# Editing a nanobody against a DUF86 domain-containing protein

A glutamate projects from a helix of the target, hydrogen-bonded to the starting nanobody and hemmed in by its CDR2 loop. Around it lies a mostly helical site where acidic side chains mix with leucines and isoleucines. The target is a DUF86 domain-containing protein from the Rhizobium/Agrobacterium group.

Target sequence: MPSSRPWVRVEDILENALAILEYTQGMELADYLSDRKTRDACERCLSRISEAAVKLGPFAEEAFPQHGWRGIRDIGNILRHEYDQVETVNIWDVITINLPPLIRDIEIALANRDISEV

Starting nanobody: EVQLVESGGGVVQPGGSLRLSCAASGFTKGSLRMAWYRQAAGIERELIASIMVTGVTAYVDSVKGRFTISRDNSENTMYLQMNSLRAEDTGLYYCARSRSFRSGIDYWGQGTLVTVSS

Folding the sequences together gives this model.
Amino acid sequence: MPSSRPWVRVEDILENALAILEYTQGMELADYLSDRKTRDACERCLSRISEAAVKLGPFAEEAFPQHGWRGIRDIGNILRHEYDQVETVNIWDVITINLPPLIRDIEIALANRDISEV
Amino acid sequence: EVQLVESGGGVVQPGGSLRLSCAASGFTKGSLRMAWYRQAAGIERELIASIMVTGVTAYVDSVKGRFTISRDNSENTMYLQMNSLRAEDTGLYYCARSRSFRSGIDYWGQGTLVTVSS
């Protein structure tokens, strides 16, 4: 594939997901709801994650089948429109429940690629 | 400004153990990926173990079960515990880091010599 750089998109997802975890380190939901600056930063990162997931196409499901890629791709649309506090809570759940296992699986895959490319 | 310094190499008998350290300095951000490489005489430098920022590790088959890579992000230090050493483990051991998954290894240490002989 001329655009067969799917691992570049996977790395984009990882970098932005790690940034979100850094930004929200030590927070609870109430902190997140009251911190607009952190929410804006996380939303920018989620938008980048969502765009990368769109560009990955079916590679995402093939390589990382345990994750809800349709939902990840839909985040970009949600963020482009005004949304209420219910959606903010849902975004918090994505950050705290869905991102950590995805980060782990991506890091495992990248570490194994390091070894196999020797 | 940026520097990786290996230490802990030496002469050891077969079956012995050594612990290598890699101290990183001059970095403003933690490394996304760190790794150990080794170079035997007349052979290209080879990756033997890698560790991601969240602690995910990978090893080549020849060291699995004998070597353990770890990192202390608070001290910007990476370690390689080498147990059950064999003569074929003799070589220069380099620490390496990658600041971004998009770039390959962007910094190398100078190496520390491990000699396994009776």
């Amino acid at each position: 594939m001329p655009s067969s750089r799917p691992w570049v998109r996977v790395e984009d997802i990882l970098e932005n997901a790690l940034a979100i975890l850094e930004y929200t380190q030590g927070m609870e939901l109430a902190d997140y709801l009251s911190d607009r600056k952190t929410r804006d930063a996380c939303e920018r990162c989620l938008s980048r994650i969502s765009e990368a997931a769109v560009k990955l196409g079916p590679f995402a499901e093939e390589a990382f089948p345990q994750h809800g890629w349709r939902g990840i791709r839909d985040i970009g649309n949600i963020l482009r429109h005004e949304y209420d506090q219910v959606e903010t809570v849902n975004i918090w759940d994505v950050i705290t429940i869905n991102l950590p296992p995805l980060i782990r699986d991506i890091e495992i895959a990248l570490a194994n690629r390091d070894i196999s490319e020797v | 400004e940026v520097q990786l310094v290996e230490s802990g190499g030496g002469v050891v008998q077969p079956g012995g153990s050594l612990r290598l350290s890699c101290a990183a300095s001059g970095f403003t951000k933690g490394s996304l990926r760190m790794a150990w490489y080794r170079q035997a005489a007349g052979i290209e430098r080879e990756l033997i173990a890698s560790i991601m920022v969240t602690g995910v590790t990978a090893y080549v088959d020849s060291v699995k079960g004998r070597f353990t890579i770890s990192r202390d992000n608070s001290e910007n230090t990476m370690y390689l515990q080498m147990n059950s050493l064999r003569a074929e483990d003799t070589g220069l051991y380099y620490c390496a880091r990658s600041r971004s998954f998009r770039s390959g290894i962007d910094y190398w240490g100078q190496g520390t010599l491990v000699t396994v002989s009776s």

Numbering runs sequentially along each chain, with no antibody scheme, making that glutamate target Glu107. Every structure and outcome here is computed, and none is measured. Each round edits the binder and compares it with the baseline, the best design so far.

1. What happens with leucine in place of both Arg33 and Val53? In CDR1, Arg33 forms a salt bridge with target Asp114, while Val53 in CDR2 rests on target Leu18. Result: the pair is predicted to be damaging. No reliable pose emerges. Leucine cannot form the salt bridge, a plausible cost, but either edit could be responsible.

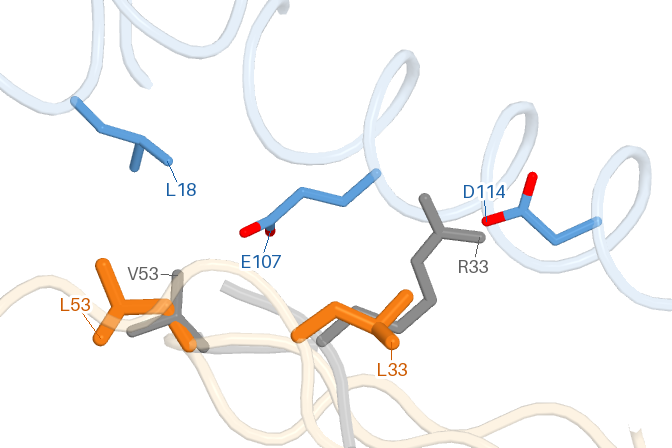
Leucine in place of Arg33 and Val53, with old side chains gray, new ones orange, and target Leu18, Glu107 and Asp114 blue. Throughout, dashed lines are the polar contacts of just the one model drawn; the text goes by what most predictions agree on, which may be fewer bonds.

2. What about histidine in place of Thr54 and methionine in place of Arg102? Thr54 hydrogen-bonds to target Glu107. Arg102, in CDR3, pairs with target Asp12 and has a backbone hydrogen bond to target Glu11. Result: these edits are predicted to be damaging. The binder's placement becomes uncertain, perhaps because polar contacts with separate acidic patches are disturbed at once.

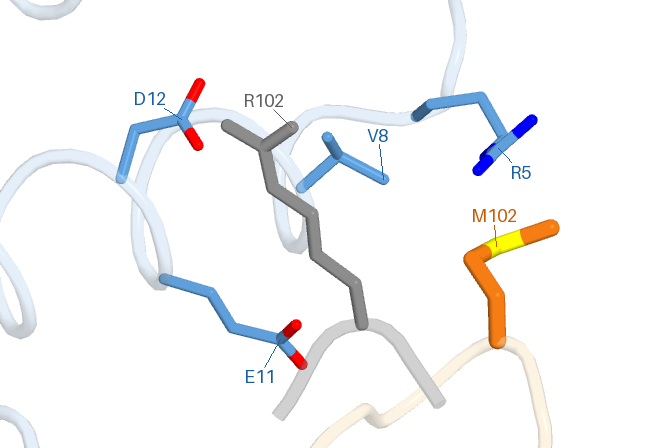
Methionine in place of Arg102, laid onto the earlier pose beside target Arg5, Val8, Glu11 and Asp12.

3. How does the binder fare with isoleucine in place of Leu32 and serine in place of Arg102? Leu32, in CDR1, only grazes target Glu15 and Leu18, while Arg102 engages target Glu11 and Asp12. Result: the pair is predicted to be tolerated, about level with the baseline, and is not kept. Ile32 settles against target Glu15, and Ser102 keeps the backbone bond to Glu11 and adds another hydrogen bond there. These gains may offset losing the salt bridge and the contact between binder Met52 and target Ala111.

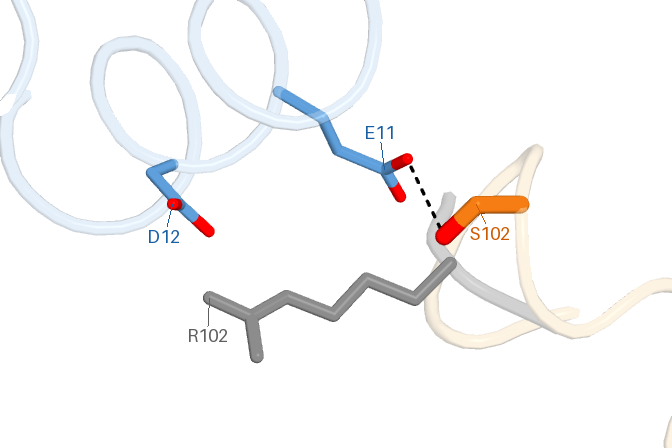
Serine in place of Arg102, with target Glu11 and Asp12.

4. What follows from glutamate in place of Arg33 and tyrosine in place of Phe101? Arg33 pairs with target Asp114, and Phe101 in CDR3 lies against target Glu11, Leu14 and Leu110. Result: the combination is predicted to be damaging. There is no dependable pose to inspect. Repulsion between Glu33 and the target's aspartate is a reasonable guess, though the tyrosine may contribute.

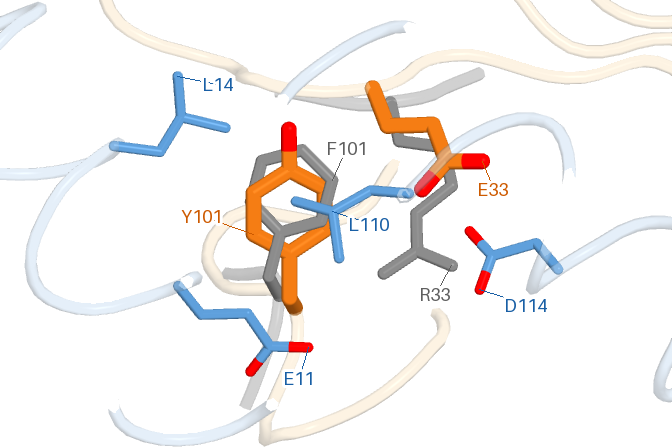
Glutamate in place of Arg33 and tyrosine in place of Phe101, with target Glu11, Leu14, Leu110 and Asp114.

5. What does arginine in place of Phe101 do alone? The old ring touches target Leu14 and Leu110 as well as the acidic Glu11. Result: this edit is predicted to be damaging. The complex is left poorly defined, suggesting that this baseline relies on the ring's packing.

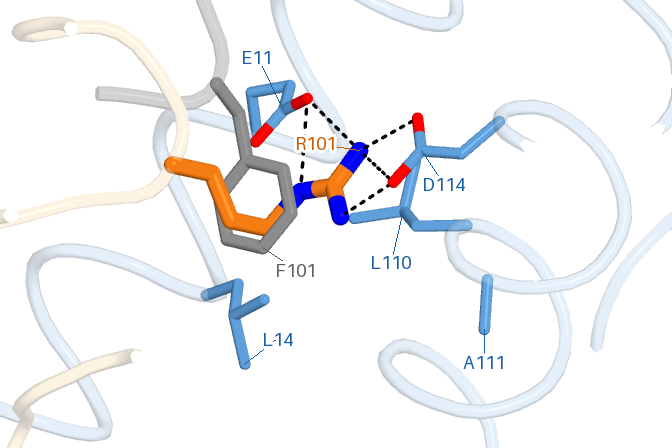
Arginine in place of Phe101, near target Glu11, Leu14, Leu110 and Asp114.

6. How about asparagine in place of Val53? The valine sits against target Leu18. Result: the swap is predicted to be damaging. New contacts cannot be assigned with confidence, but a small polar amide is probably a poor partner for leucine.

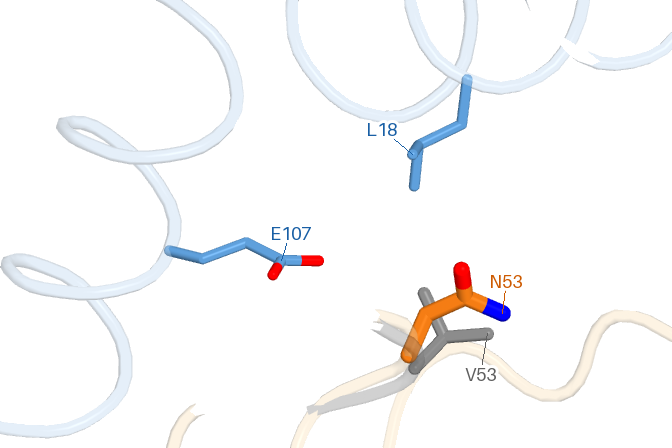
Asparagine in place of Val53, with target Leu18 and Glu107.

7. What comes of methionine in place of Ala58 and histidine in place of Phe101? Ala58, in CDR2, meets target Ala111 and Ile115, and Phe101 covers target Glu11, Leu14 and Leu110. Result: together they are predicted to be damaging. No clear pose appears. Methionine may crowd a tight spot, or the more polar histidine may suit the leucines less well.

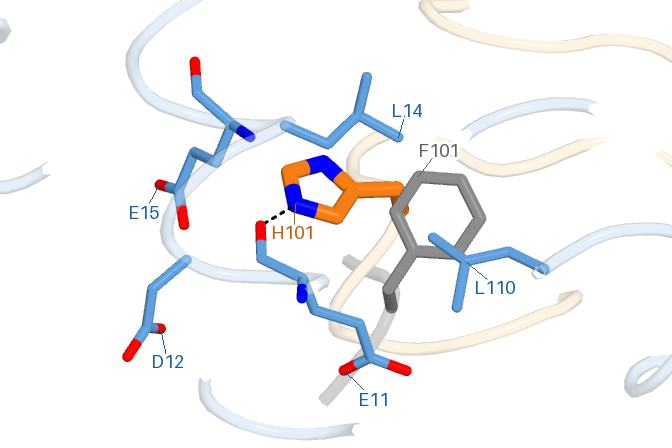
Histidine in place of Phe101, near target Glu11, Leu14, Glu15 and Leu110.

8. What is the effect of histidine in place of Leu32 and valine in place of Met52? Leu32 brushes target Glu15 and Leu18, while Met52 in CDR2 lies across target Glu107 and Ala111. Result: this variant is predicted to be damaging. Its placement is unreliable. Valine may lack methionine's reach, although the histidine's effect cannot be separated out.

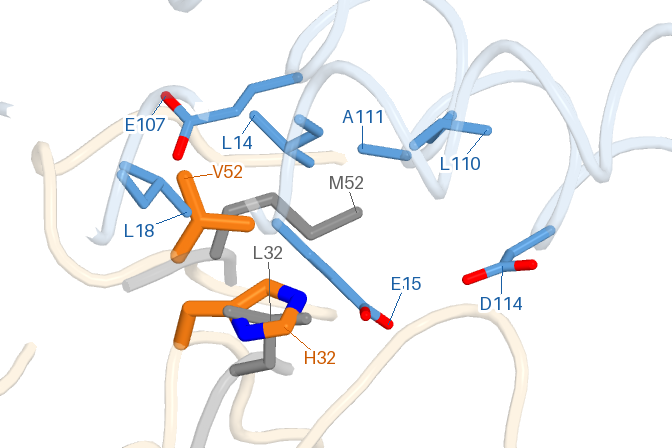
Histidine in place of Leu32 and valine in place of Met52, near target Glu15, Leu18, Glu107 and Ala111.

9. What if the binder has lysine in place of Arg33 and tyrosine in place of Val56? Arg33 bridges to target Asp114, and Val56 in CDR2 contacts target Glu107 and Ile108. Result: the edits are predicted to be damaging. Without a trustworthy pose, the cause stays open. Lysine keeps the charge but changes its geometry, and tyrosine needs much more room than valine.

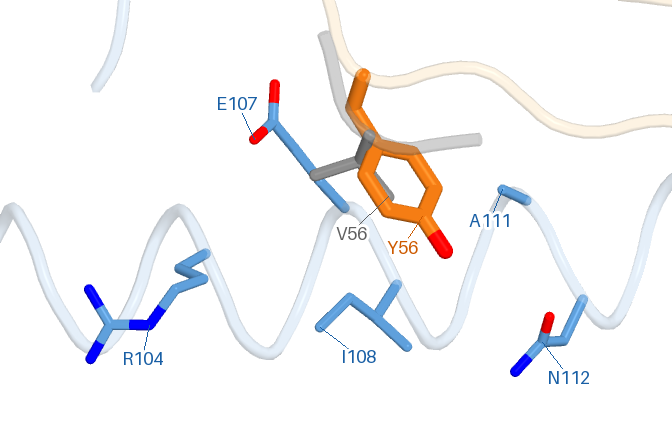
Tyrosine in place of Val56, near target Arg104, Glu107, Ile108 and Ala111.

10. How does valine in place of Phe101 compare? The phenylalanine spans target Glu11, Leu14 and Leu110. Result: valine is predicted to be damaging. The binder finds no convincing position, so hydrophobic character alone seems insufficient to replace the ring in this baseline.

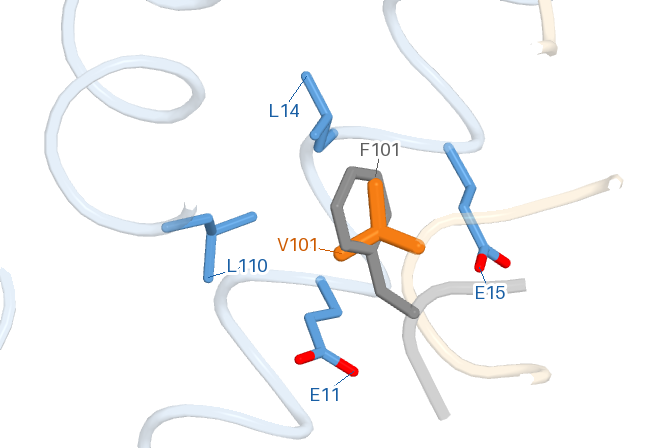
Valine in place of Phe101, with target Glu11, Leu14, Glu15 and Leu110.

11. What about tyrosine in place of Val53? The valine's partner is target Leu18. Result: the edit is predicted to be advantageous and joins the baseline. Tyr53 keeps the Leu18 contact and adds a backbone hydrogen bond to target Glu107, while binder Leu32 now presses on target Glu15. The larger side chain may help seat both loops.

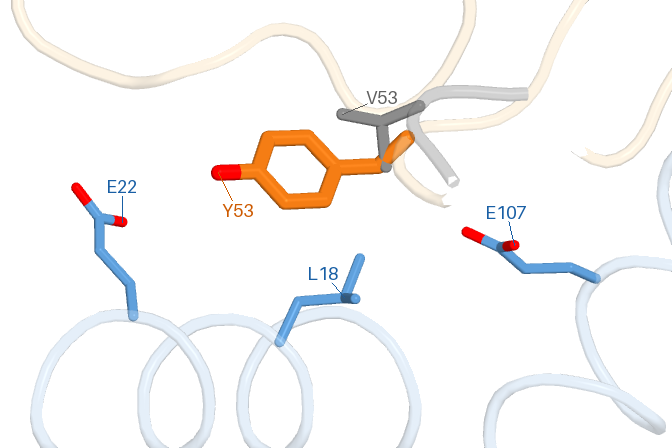
Tyrosine in place of Val53, with target Leu18, Glu22 and Glu107.

12. What do isoleucine in place of Leu32 and serine in place of Arg102 do on this baseline? Leu32 contacts target Glu15. Arg102 touches target Val8, forms salt bridges with Glu11 and Asp12, and has a backbone bond to Glu11. Result: the pair is predicted to be advantageous, and both edits are kept. Ile32 stays on Glu15, Ser102 retains the backbone bond and adds a hydrogen bond to Glu11, and binder Phe101 gains contact with target Asp114. The same pair was neutral in round 3, so its value appears to depend on Tyr53.

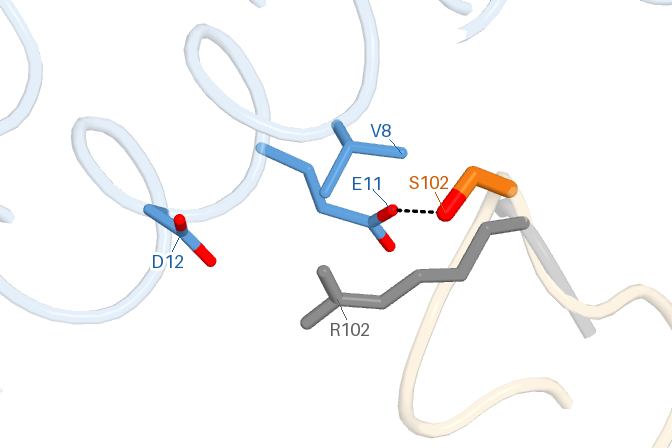
Serine in place of Arg102, with target Val8, Glu11 and Asp12.

13. What happens with tyrosine in place of Phe101 by itself? Phe101 now lies against target Glu11, Leu110 and Asp114, with a backbone bond to Glu11. Result: tyrosine is predicted to be tolerated, leaving the baseline unchanged. It keeps the backbone bond and trades packing against Glu11 for target Arg113, apparently an even exchange.

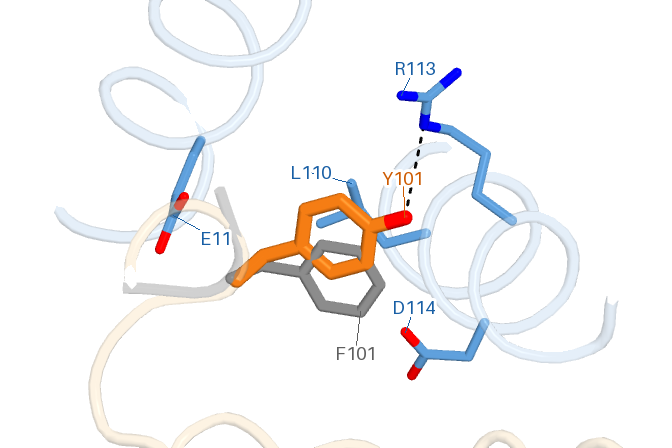
Tyrosine in place of Phe101, with target Glu11, Leu110, Arg113 and Asp114.

14. How does arginine in place of Met52 fare? The methionine currently rests on target Glu107 and Leu110. Result: arginine is predicted to be severely damaging. No credible pose remains. Despite the acids nearby, this spot probably needs nonpolar packing and has little room for a bulky charged group.

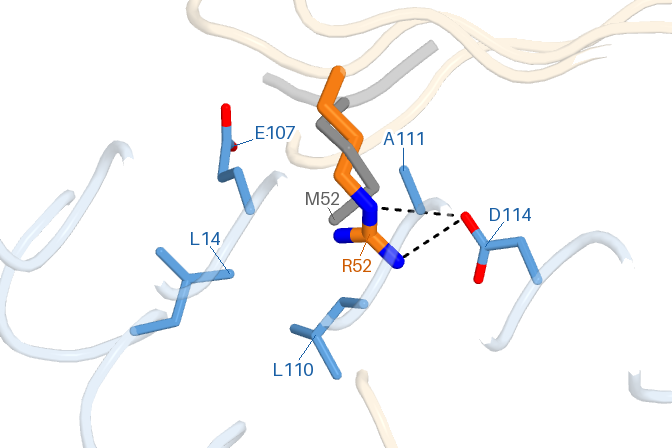
Arginine in place of Met52, near target Leu14, Glu107, Leu110 and Asp114.

15. What comes of asparagine in place of Tyr53 and lysine in place of Arg99? Tyr53 contacts target Leu18 and has a backbone bond to Glu107, whereas Arg99 in CDR3 hardly reaches target Glu11. Result: the combination is predicted to be severely damaging. The pose is unresolved. Asparagine is the likelier cause, given round 6, but the lysine is not tested alone.

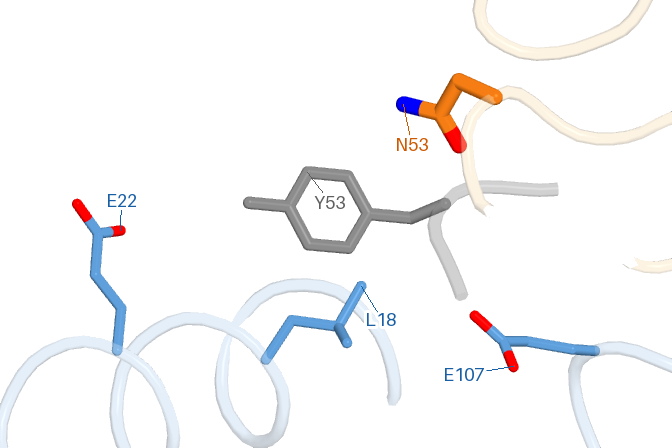
Asparagine in place of Tyr53, with target Leu18, Glu22 and Glu107.

16. What about isoleucine in place of Gly30 and serine in place of Arg99? Gly30, in CDR1, has no consistent target contact, and Arg99 only skims target Glu11. Result: these edits are predicted to be advantageous and are carried forward. Ile30 reaches target Leu18 and Glu22, while Ser99 lightly touches target Glu15. The added packing is an appealing explanation, though removing the arginine could also matter.

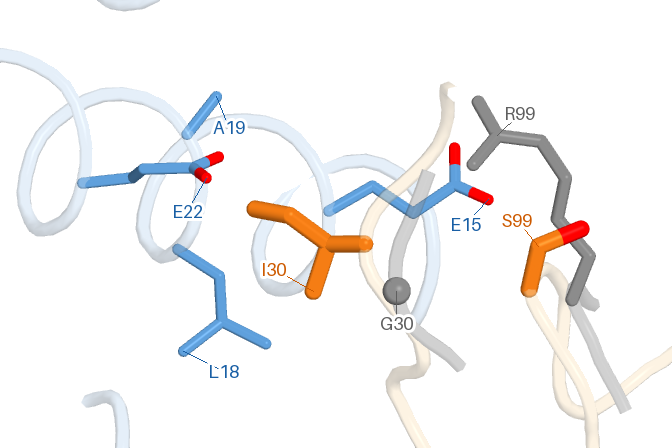
Isoleucine in place of Gly30 and serine in place of Arg99, with target Glu15, Leu18, Ala19 and Glu22.

17. What follows from phenylalanine in place of Tyr53 and tyrosine in place of Phe101? Tyr53 engages target Leu18 and Glu107, and Phe101 meets target Glu11, Leu110 and Asp114. Result: the exchange is predicted to be damaging. Both positions keep their contacts, and Tyr101 adds hydrogen bonds to Asp114 and to the backbone of Leu110 and Asp114. Binder Val60 loses touch with target Val118, but the contacts do not clearly explain the outcome.

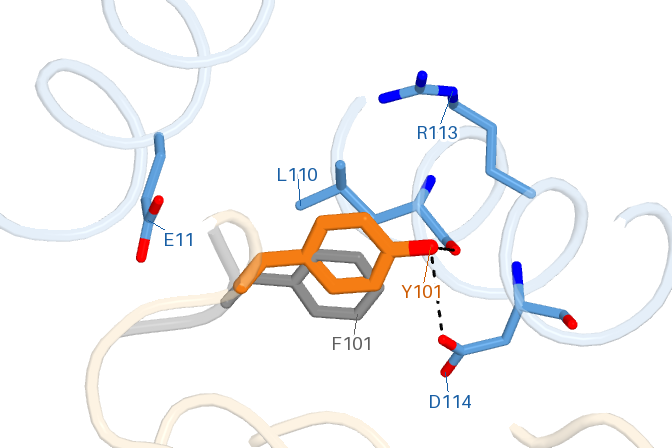
Tyrosine in place of Phe101, beside target Glu11, Leu110, Arg113 and Asp114.

18. What is the effect of alanine in place of Thr57 and arginine in place of Phe101? Thr57, in CDR2, makes no lasting target contact. Phe101 lies on target Glu11, Leu110 and Asp114 and has a backbone bond to Glu11. Result: the pair is predicted to be advantageous and enters the baseline. Ala57 just grazes target Ala111, Arg101 has no stable partner, and binder Ser100 and Ser102 lose their hydrogen bonds to Glu11. Meanwhile, binder Ile32 gains contact with target Glu11 and Leu14, and binder Arg33 forms a salt bridge with Glu11. CDR1 seems to take over from CDR3. The contrast with round 5 could reflect Ala57, the edits kept since then, or both.

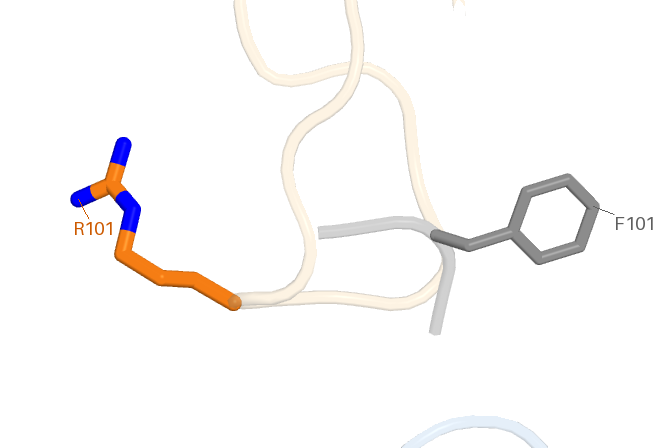
Arginine in place of Phe101, with the old binder laid onto the new pose and no target residue near enough to draw.

19. How does tyrosine in place of Ser50 compare? This CDR2 serine hydrogen-bonds to target Asp114. Result: the edit is predicted to be severely damaging. Tyr50 lies against target Asp114 and Ile115 without that bond. Binder Arg33 stops packing against Asp114, and binder Ile32 loses target Glu11 and Leu14, suggesting that the large ring pushes CDR1 out of position.

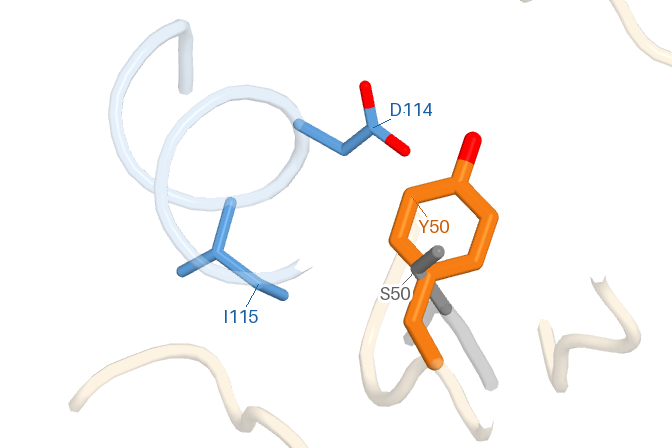
Tyrosine in place of Ser50, with target Asp114 and Ile115.

The best design is the baseline from round 18, carrying Ile30, Ile32, Tyr53, Ala57, Ser99, Arg101 and Ser102. It is predicted to be far better than the start, with a confidently modelled interface.

Final nanobody: EVQLVESGGGVVQPGGSLRLSCAASGFTKISIRMAWYRQAAGIERELIASIMYTGVAAYVDSVKGRFTISRDNSENTMYLQMNSLRAEDTGLYYCARSSSRSSGIDYWGQGTLVTVSS

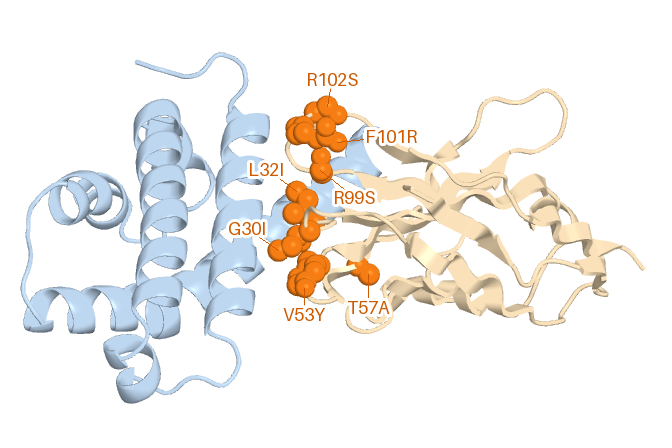
The whole final complex, with the target pale blue, the binder pale orange and side chains that differ from the start as orange spheres.

The predictions favor hydrophobic packing along the target's helices, with well-placed polar partners for its acids. Binder Ile30 and Ile32 cover the stretch around target Leu14 and Leu18. Tyrosine is favored at binder position 53, where it meets Leu18 and, in the final model, hydrogen-bonds to target Glu22. Around target Glu107, binder Met52 and Val56 supply nonpolar surface and Thr54 supplies hydrogen bonds. The binder's small Ala58 and framework Leu47 and Val60 gather around target Ile115.

For the other acids, the favored design uses binder Arg33 to bridge target Glu11 and Asp114, a small hydroxyl at binder position 50 for Asp114, and binder Ser100 for target Glu15. An aromatic ring at binder position 101 matters in the starting design but appears dispensable once CDR1 makes broader contact.

The predictions argue against a bulky ring at binder position 50, arginine at 52 and asparagine at 53. Replacing binder Arg33, Thr54, Val56 or Ala58 also looks risky, though that evidence comes only from paired edits. Neither extra positive charge nor extra hydrogen bonding guarantees a predicted gain on this acidic surface, and an edit's value can change with the residues around it.